User: A histidine lies within the Cys-Ser-His-Cys motif of my target, a glutaredoxin from Thermodesulfobacteriota. What makes a better minibinder for the surface around it?

The target sequence: MQPSDIKLYALSTCSHCRNCKEFLAQCGFEYDCVDVDRLEPGERRQVLEEIKNINPNLSFPTLVIGDKVVIGFKKEEIQEILNSR

The 92-residue starting binder: NEDERKIRRFKKLMREHKKFKKAVENGELSKEEKRKKKDYLKKEAEKIDFNFLERLADEGMKNGNDEYQNFPGLYLAIVDELEEIKKKYIDN

This is the structural model for those sequences.
Amino acid sequence: MQPSDIKLYALSTCSHCRNCKEFLAQCGFEYDCVDVDRLEPGERRQVLEEIKNINPNLSFPTLVIGDKVVIGFKKEEIQEILNSR
Amino acid sequence: NEDERKIRRFKKLMREHKKFKKAVENGELSKEEKRKKKDYLKKEAEKIDFNFLERLADEGMKNGNDEYQNFPGLYLAIVDELEEIKKKYIDN
């Protein structure tokens, strides 16, 4: 199993976040998902600050692949990044 | 209409929270003023329909309107920041 360099920041009730999860699973990519709305408040505070450093708008989903950031579910952009690895 | 009222309410909370955060960072408020403002903002935040914010963001994206994409995240940040200010500057 390769180490995951894919991290998905999501809201558990967000349909676009669900679509992103489904796309990653269908393509067979392993990823870490953080459902921010389900975190404890102290941990959530820290995670929201992490997200603001890479996505100042705090929109979801926010996807990190290595050192690249994709804001929103942008299937073609995600595929291009993953293919160029 | 009801959706417009909910949007205006959240936009007002965003503006008032931003002013409060800046005032705290600049040392412009006494401990009692911080408590009063935090309590007011917490009560206003409790009036916000978070599920509506999530639906608004989702439906906006489907219709090409990205104006509200960050409303759910901003709401969570406001709630958590108010608690942090309480712990750091009020409960000492």

Advisor: All structures and binding effects here are computed; none is measured in a laboratory. Each trial is compared with the baseline, the best design so far, and its substitutions carry forward only if it comes out ahead.

User: What happens with p.Gln69Glu and p.Gly73Val in the binder's fourth helix?

Advisor: Gln69 grazes target Ser59, and Gly73 grazes target Leu58 and Phe60. The pair comes out far behind in the prediction, with no reliable pose. Valine may crowd the target's loop, but either substitution could be responsible.

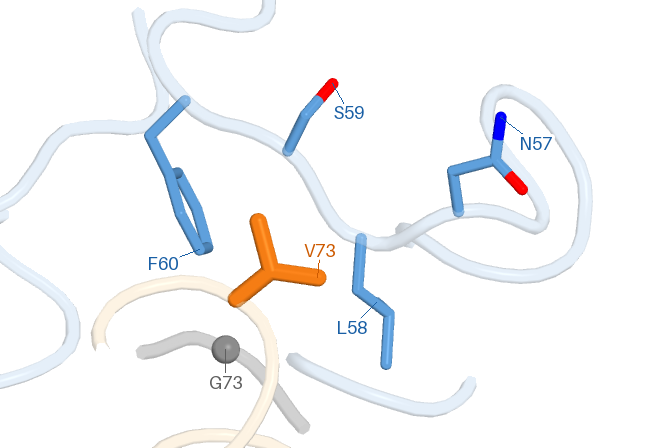
The p.Gly73Val substitution beside target Leu58 and Phe60, with the old side chain gray, the new one orange and target residues blue. Each close-up shows one of several predicted models, with close polar atoms joined by dashes; some don't hold up in repeat predictions, and the text doesn't count them.

User: And p.Asn70Arg, nearby?

Advisor: Asn70 rests against target Asn57 and hydrogen-bonds to its backbone. Arginine is predicted to impair binding severely. Its placement is uncertain, but it may be too long for that contact.

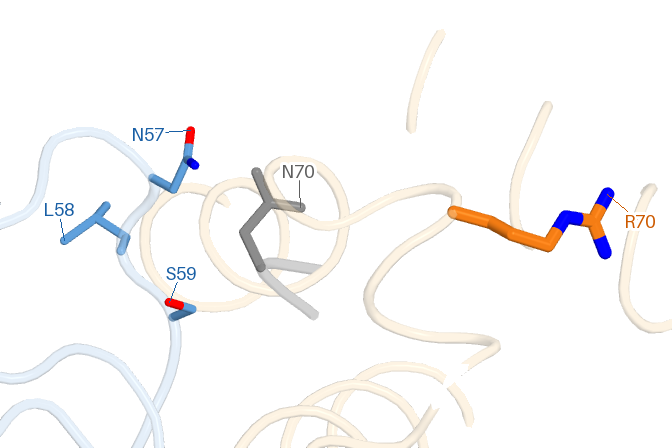
The p.Asn70Arg variant overlaid on the earlier pose, near target Asn57, Leu58 and Ser59.

User: What about p.Glu54His, in the third helix?

Advisor: Glu54 hydrogen-bonds to target Thr13, close to the target's likewise negative Asp37. The modelled interface deteriorates, and no dependable pose emerges. Perhaps a ring fits poorly here.

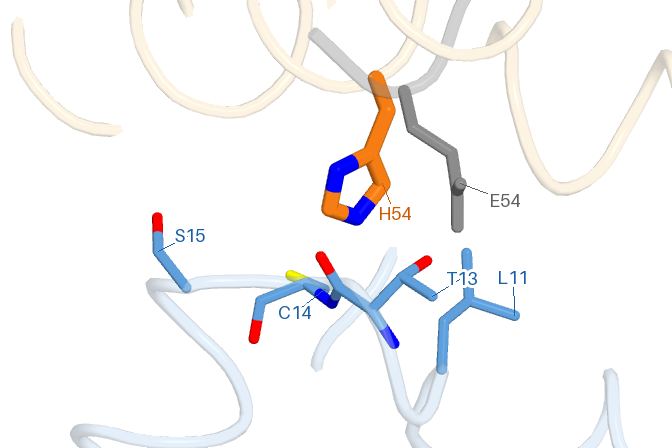
The p.Glu54His substitution beside target Leu11, Thr13 and Cys14.

User: How does p.Lys62Asp fare, further along that helix?

Advisor: Lys62 only brushes target Ser15 and His16, the motif's histidine. The substitution is predicted to improve binding and joins the baseline. Asp62 hydrogen-bonds to His16, and binder Asp58 now packs against that ring, though binder Asp80 loses its packing on target Arg45. The histidine probably favors a neighboring hydrogen-bond acceptor over a positive charge.

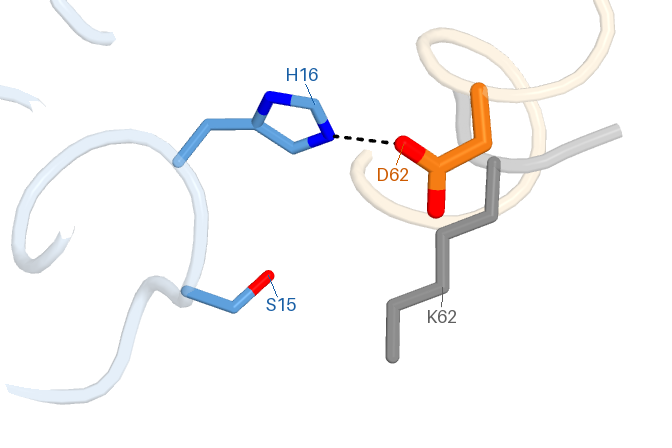
The p.Lys62Asp substitution beside target Ser15 and His16.

User: What of p.Gln69Ser with p.Asp80Ala, both in the fourth helix?

Advisor: In this baseline Gln69 hydrogen-bonds to target Asn57, while Asp80 lies against target Pro41 and forms a salt bridge with Arg44. This trial comes out behind in the prediction. Ser69 keeps the hydrogen bond, but Ala80 hardly reaches its neighbors. The lost bridge is a plausible cause, though the pairing prevents certainty.

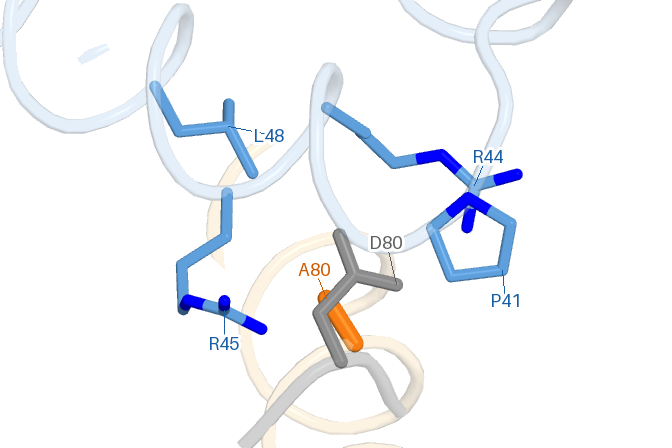
The p.Asp80Ala substitution beside target Pro41 and Arg44.

User: And p.Asp62Leu?

Advisor: Asp62 holds its hydrogen bond to target His16. With leucine the modelled interface deteriorates sharply, leaving no trustworthy pose. Leucine's side chain cannot make that bond, which suggests the position needs polarity.

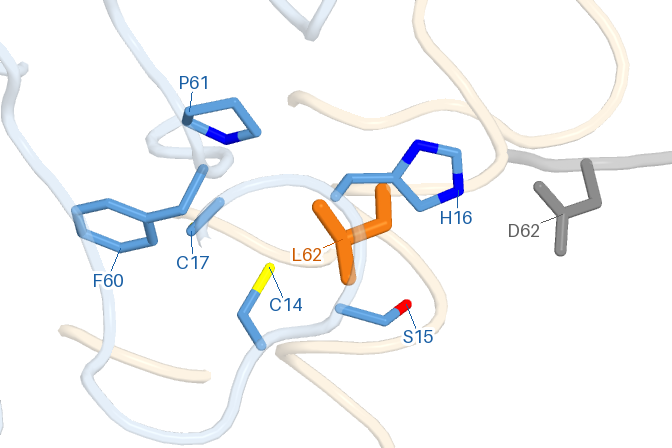
The p.Asp62Leu variant overlaid on the earlier pose, near target Ser15, His16 and Phe60.

User: What does p.Phe50Tyr do?

Advisor: Phe50, in the third helix, lightly contacts target Leu11 and Asp37. Predicted binding is essentially unchanged, so phenylalanine stays. Tyrosine makes the same faint contacts, its hydroxyl apparently adding nothing, while binder Gln69 loses its bond to target Asn57.

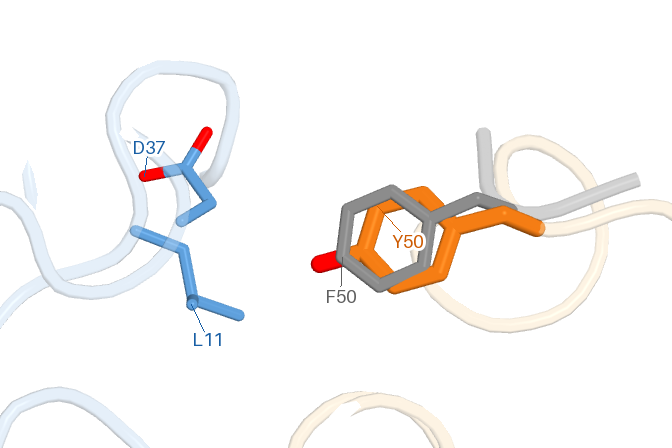
The p.Phe50Tyr substitution beside target Leu11 and Asp37.

User: How about p.Glu54Gln?

Advisor: Glu54 packs against and hydrogen-bonds to target Thr13, still near Asp37. Glutamine comes out far ahead in the prediction and enters the baseline. It keeps the Thr13 contacts and adds packing on target Cys14. Binder Phe50 also meets Thr13, and binder Asn70 gains hydrogen bonds to target Asn57, although the binder's Gln69, Pro72 and Leu76 shed contacts. Glutamine likely relieves charge repulsion while preserving glutamate's reach.

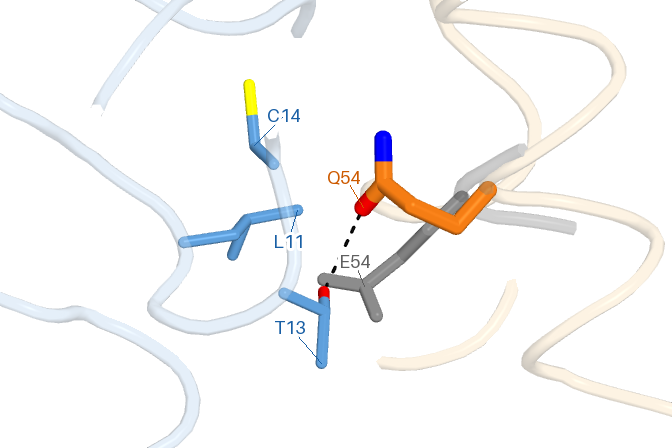
The p.Glu54Gln substitution beside target Thr13 and Cys14.

User: And p.Glu81Asp, in the fourth helix?

Advisor: On the target, the binder's Glu81 touches Arg45, bridges to Lys52 and sits near negative Glu49. The modelled interface holds level, so the baseline stands. Asp81 bridges to Arg45 instead, probably an even exchange.

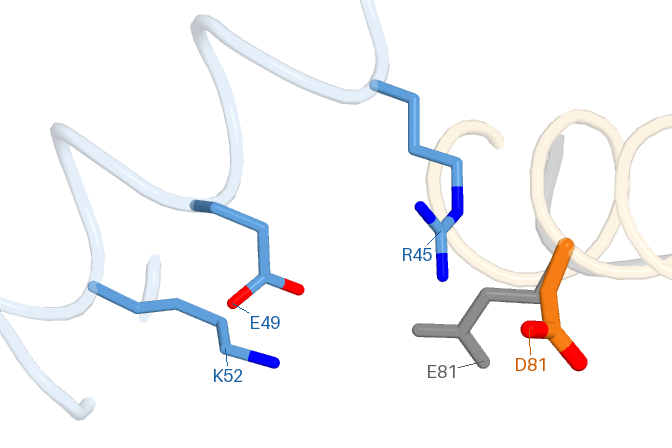
The p.Glu81Asp substitution beside target Arg45, Glu49 and Lys52.

User: What happens with p.Gly73Ala?

Advisor: Gly73 skims target Leu58 and Phe60. Alanine is predicted to impair binding. It also brushes target Leu48, and some packing appears elsewhere, but binder Asn70 trades its hold on target Asn57 for contact with Leu58. Even a methyl group may shift the helix against this loop.

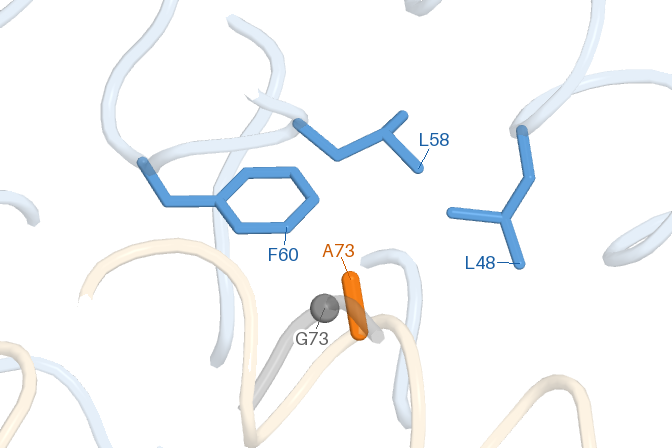
The p.Gly73Ala substitution beside target Leu48, Leu58 and Phe60.

User: How do p.Glu81Gln and p.Glu84Gly fare together?

Advisor: Glu81 touches target Arg45 and bridges to Lys52; Glu84, a helical turn onward, bridges to Arg45. The modelled interface deteriorates. Gln81 only grazes target Arg45 and Glu49, and Gly84 makes no lasting contact. Lost charge pairing or glycine's weak helix preference could explain it, but neither substitution is isolated.

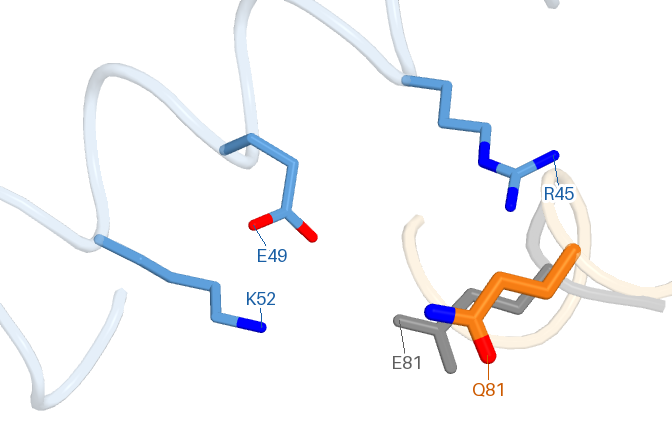
The p.Glu81Gln substitution beside target Arg45, Glu49 and Lys52.

User: And p.Leu76Tyr with p.Glu84Tyr, on the same helix?

Advisor: Leu76 lies against target Asp37, and Glu84 has its bridge to target Arg45. The modelled interface improves, and both substitutions carry forward. Tyr76 spans target Leu11, Asp37 and Arg44, Tyr84 rests on Arg45, and binder Glu81 now bridges to that arginine, though a few contacts lapse elsewhere. Broad aromatic faces plausibly suit these arginines, but the credit cannot be divided.

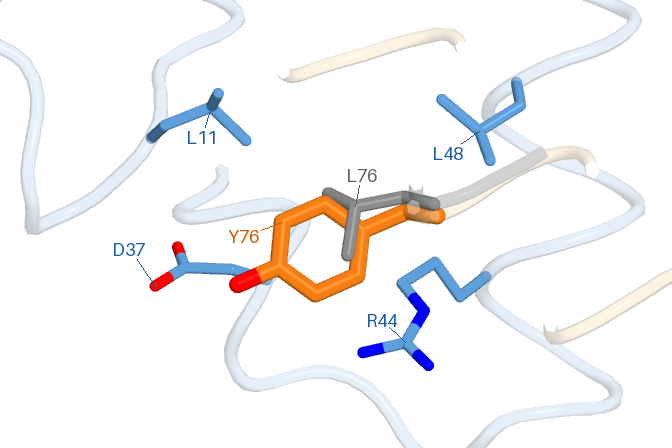
The p.Leu76Tyr substitution beside target Leu11, Asp37 and Arg44.

User: What about p.Asp80Ile?

Advisor: Asp80 nestles against target Pro41, Arg44 and Arg45, with a salt bridge to Arg44. Isoleucine comes out far behind in the prediction. It packs against the same residues without the bridge, suggesting that the charge is what matters.

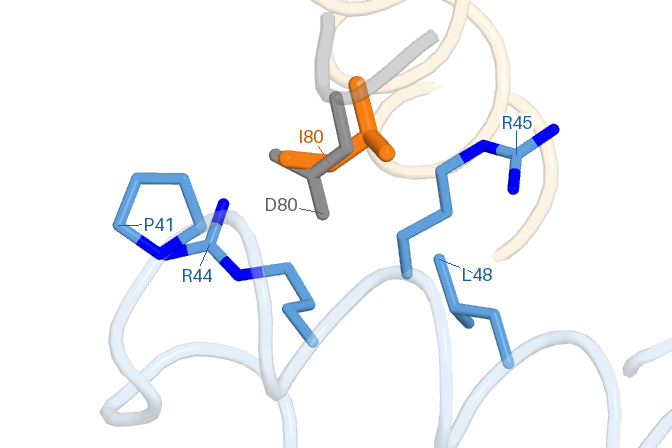
The p.Asp80Ile substitution beside target Pro41, Arg44 and Arg45.

User: And p.Gln54Tyr?

Advisor: Gln54 hydrogen-bonds to target Thr13 and packs against it and Cys14. Tyrosine is predicted to impair binding greatly, and the binder cannot be placed reliably. As with histidine, a rigid ring may not fit.

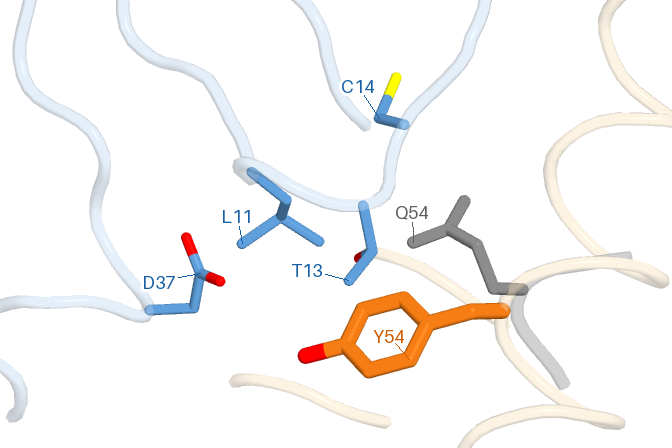
The p.Gln54Tyr variant overlaid on the earlier pose, near target Thr13, Cys14 and Asp37.

User: What do p.Tyr76Gln and p.Tyr84Trp do?

Advisor: Tyr76 covers target Leu11, Asp37 and Arg44, and Tyr84 leans on target Arg45. The modelled interface deteriorates badly. Trp84 still meets Arg45, but Gln76 offers only a hydrogen bond to Arg44, and binder Asp80 loses some packing. Removing the ring at 76 seems the likelier cause, though tryptophan may contribute.

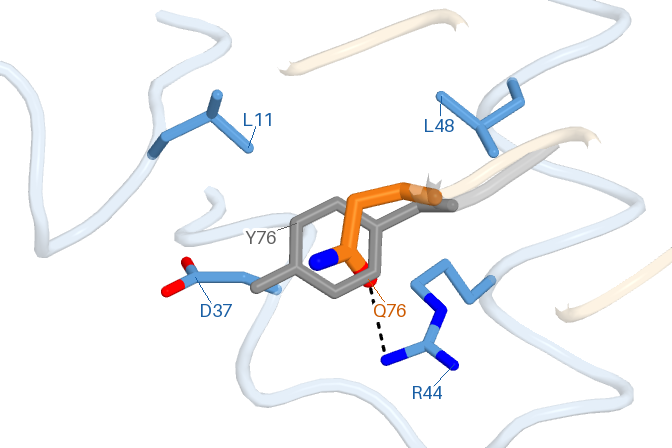
The p.Tyr76Gln substitution beside target Leu11, Asp37 and Arg44.

User: How does p.Asn70Arg fare on this baseline?

Advisor: Asn70 touches and hydrogen-bonds to target Asn57. Again the trial falls far behind in the prediction. Arg70 merely brushes target Ser59, consistent with this loop favoring a short polar partner.

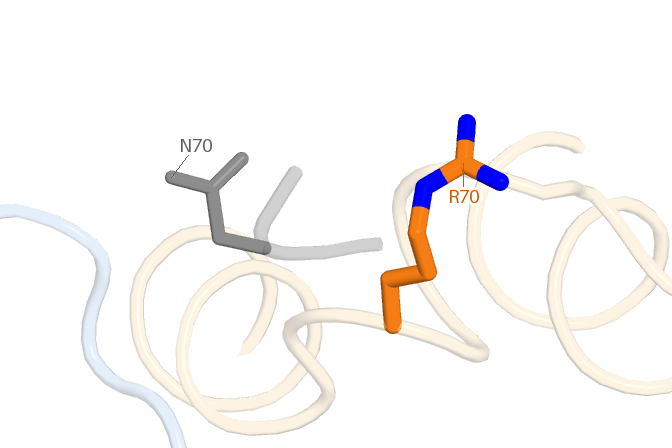
The p.Asn70Arg substitution with the old binder overlaid on the new pose and no target residue close enough to draw.

User: And p.Glu81Asp on this baseline?

Advisor: Glu81 now bridges to target Arg45. Predicted binding stays about the same, so glutamate remains. Asp81 keeps that bridge, suggesting that charge counts for more than length here.

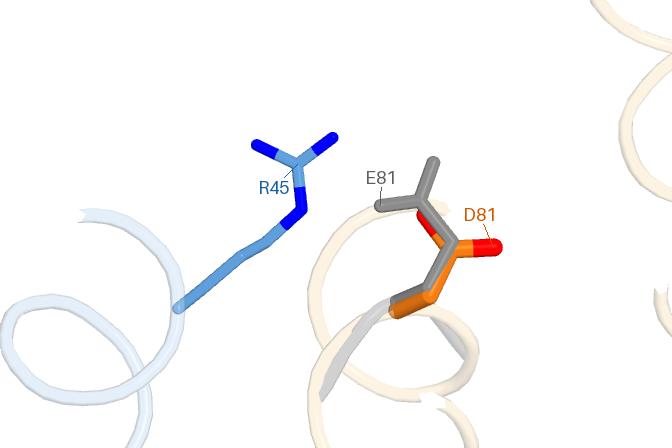
The p.Glu81Asp substitution beside target Arg45.

User: Which design is best overall?

Advisor: The one carrying p.Glu54Gln, p.Lys62Asp, p.Leu76Tyr and p.Glu84Tyr comes out far ahead of the start, with a confidently predicted interface.

Its sequence: NEDERKIRRFKKLMREHKKFKKAVENGELSKEEKRKKKDYLKKEAEKIDFNFLQRLADEGMDNGNDEYQNFPGLYYAIVDELEYIKKKYIDN

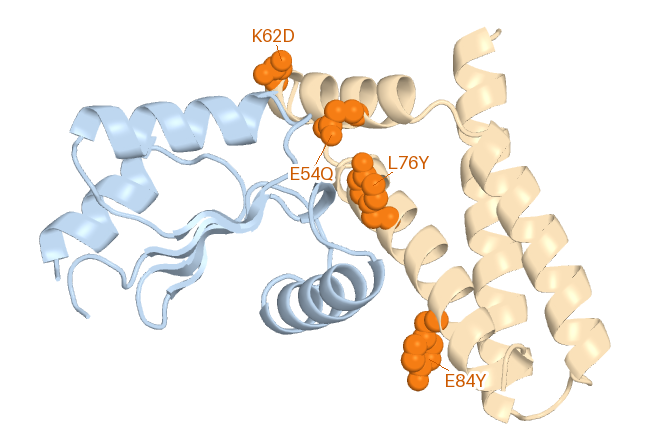
The whole final complex, with the target pale blue, the binder pale orange and side chains that differ from the start as orange spheres.

User: So what does this target want from a binder?

Advisor: Around the target's cysteine motif, the predictions favor polar partners: neutral Gln54 for Thr13, and acidic Asp58 and Asp62 for the Ser15 and His16 patch, with binder Met61 against the histidine. Along the target loop from Asn57 to Phe60, they favor compact Asn70 and glycine at 73. For target Arg44 and Arg45, they favor Asp80, either acid at 81, and tyrosines at 76 and 84, supported only as a pair.

In the binder, they argue against rings at 54, leucine at 62, arginine at 70, added bulk at 73 and loss of the negative charge at 80.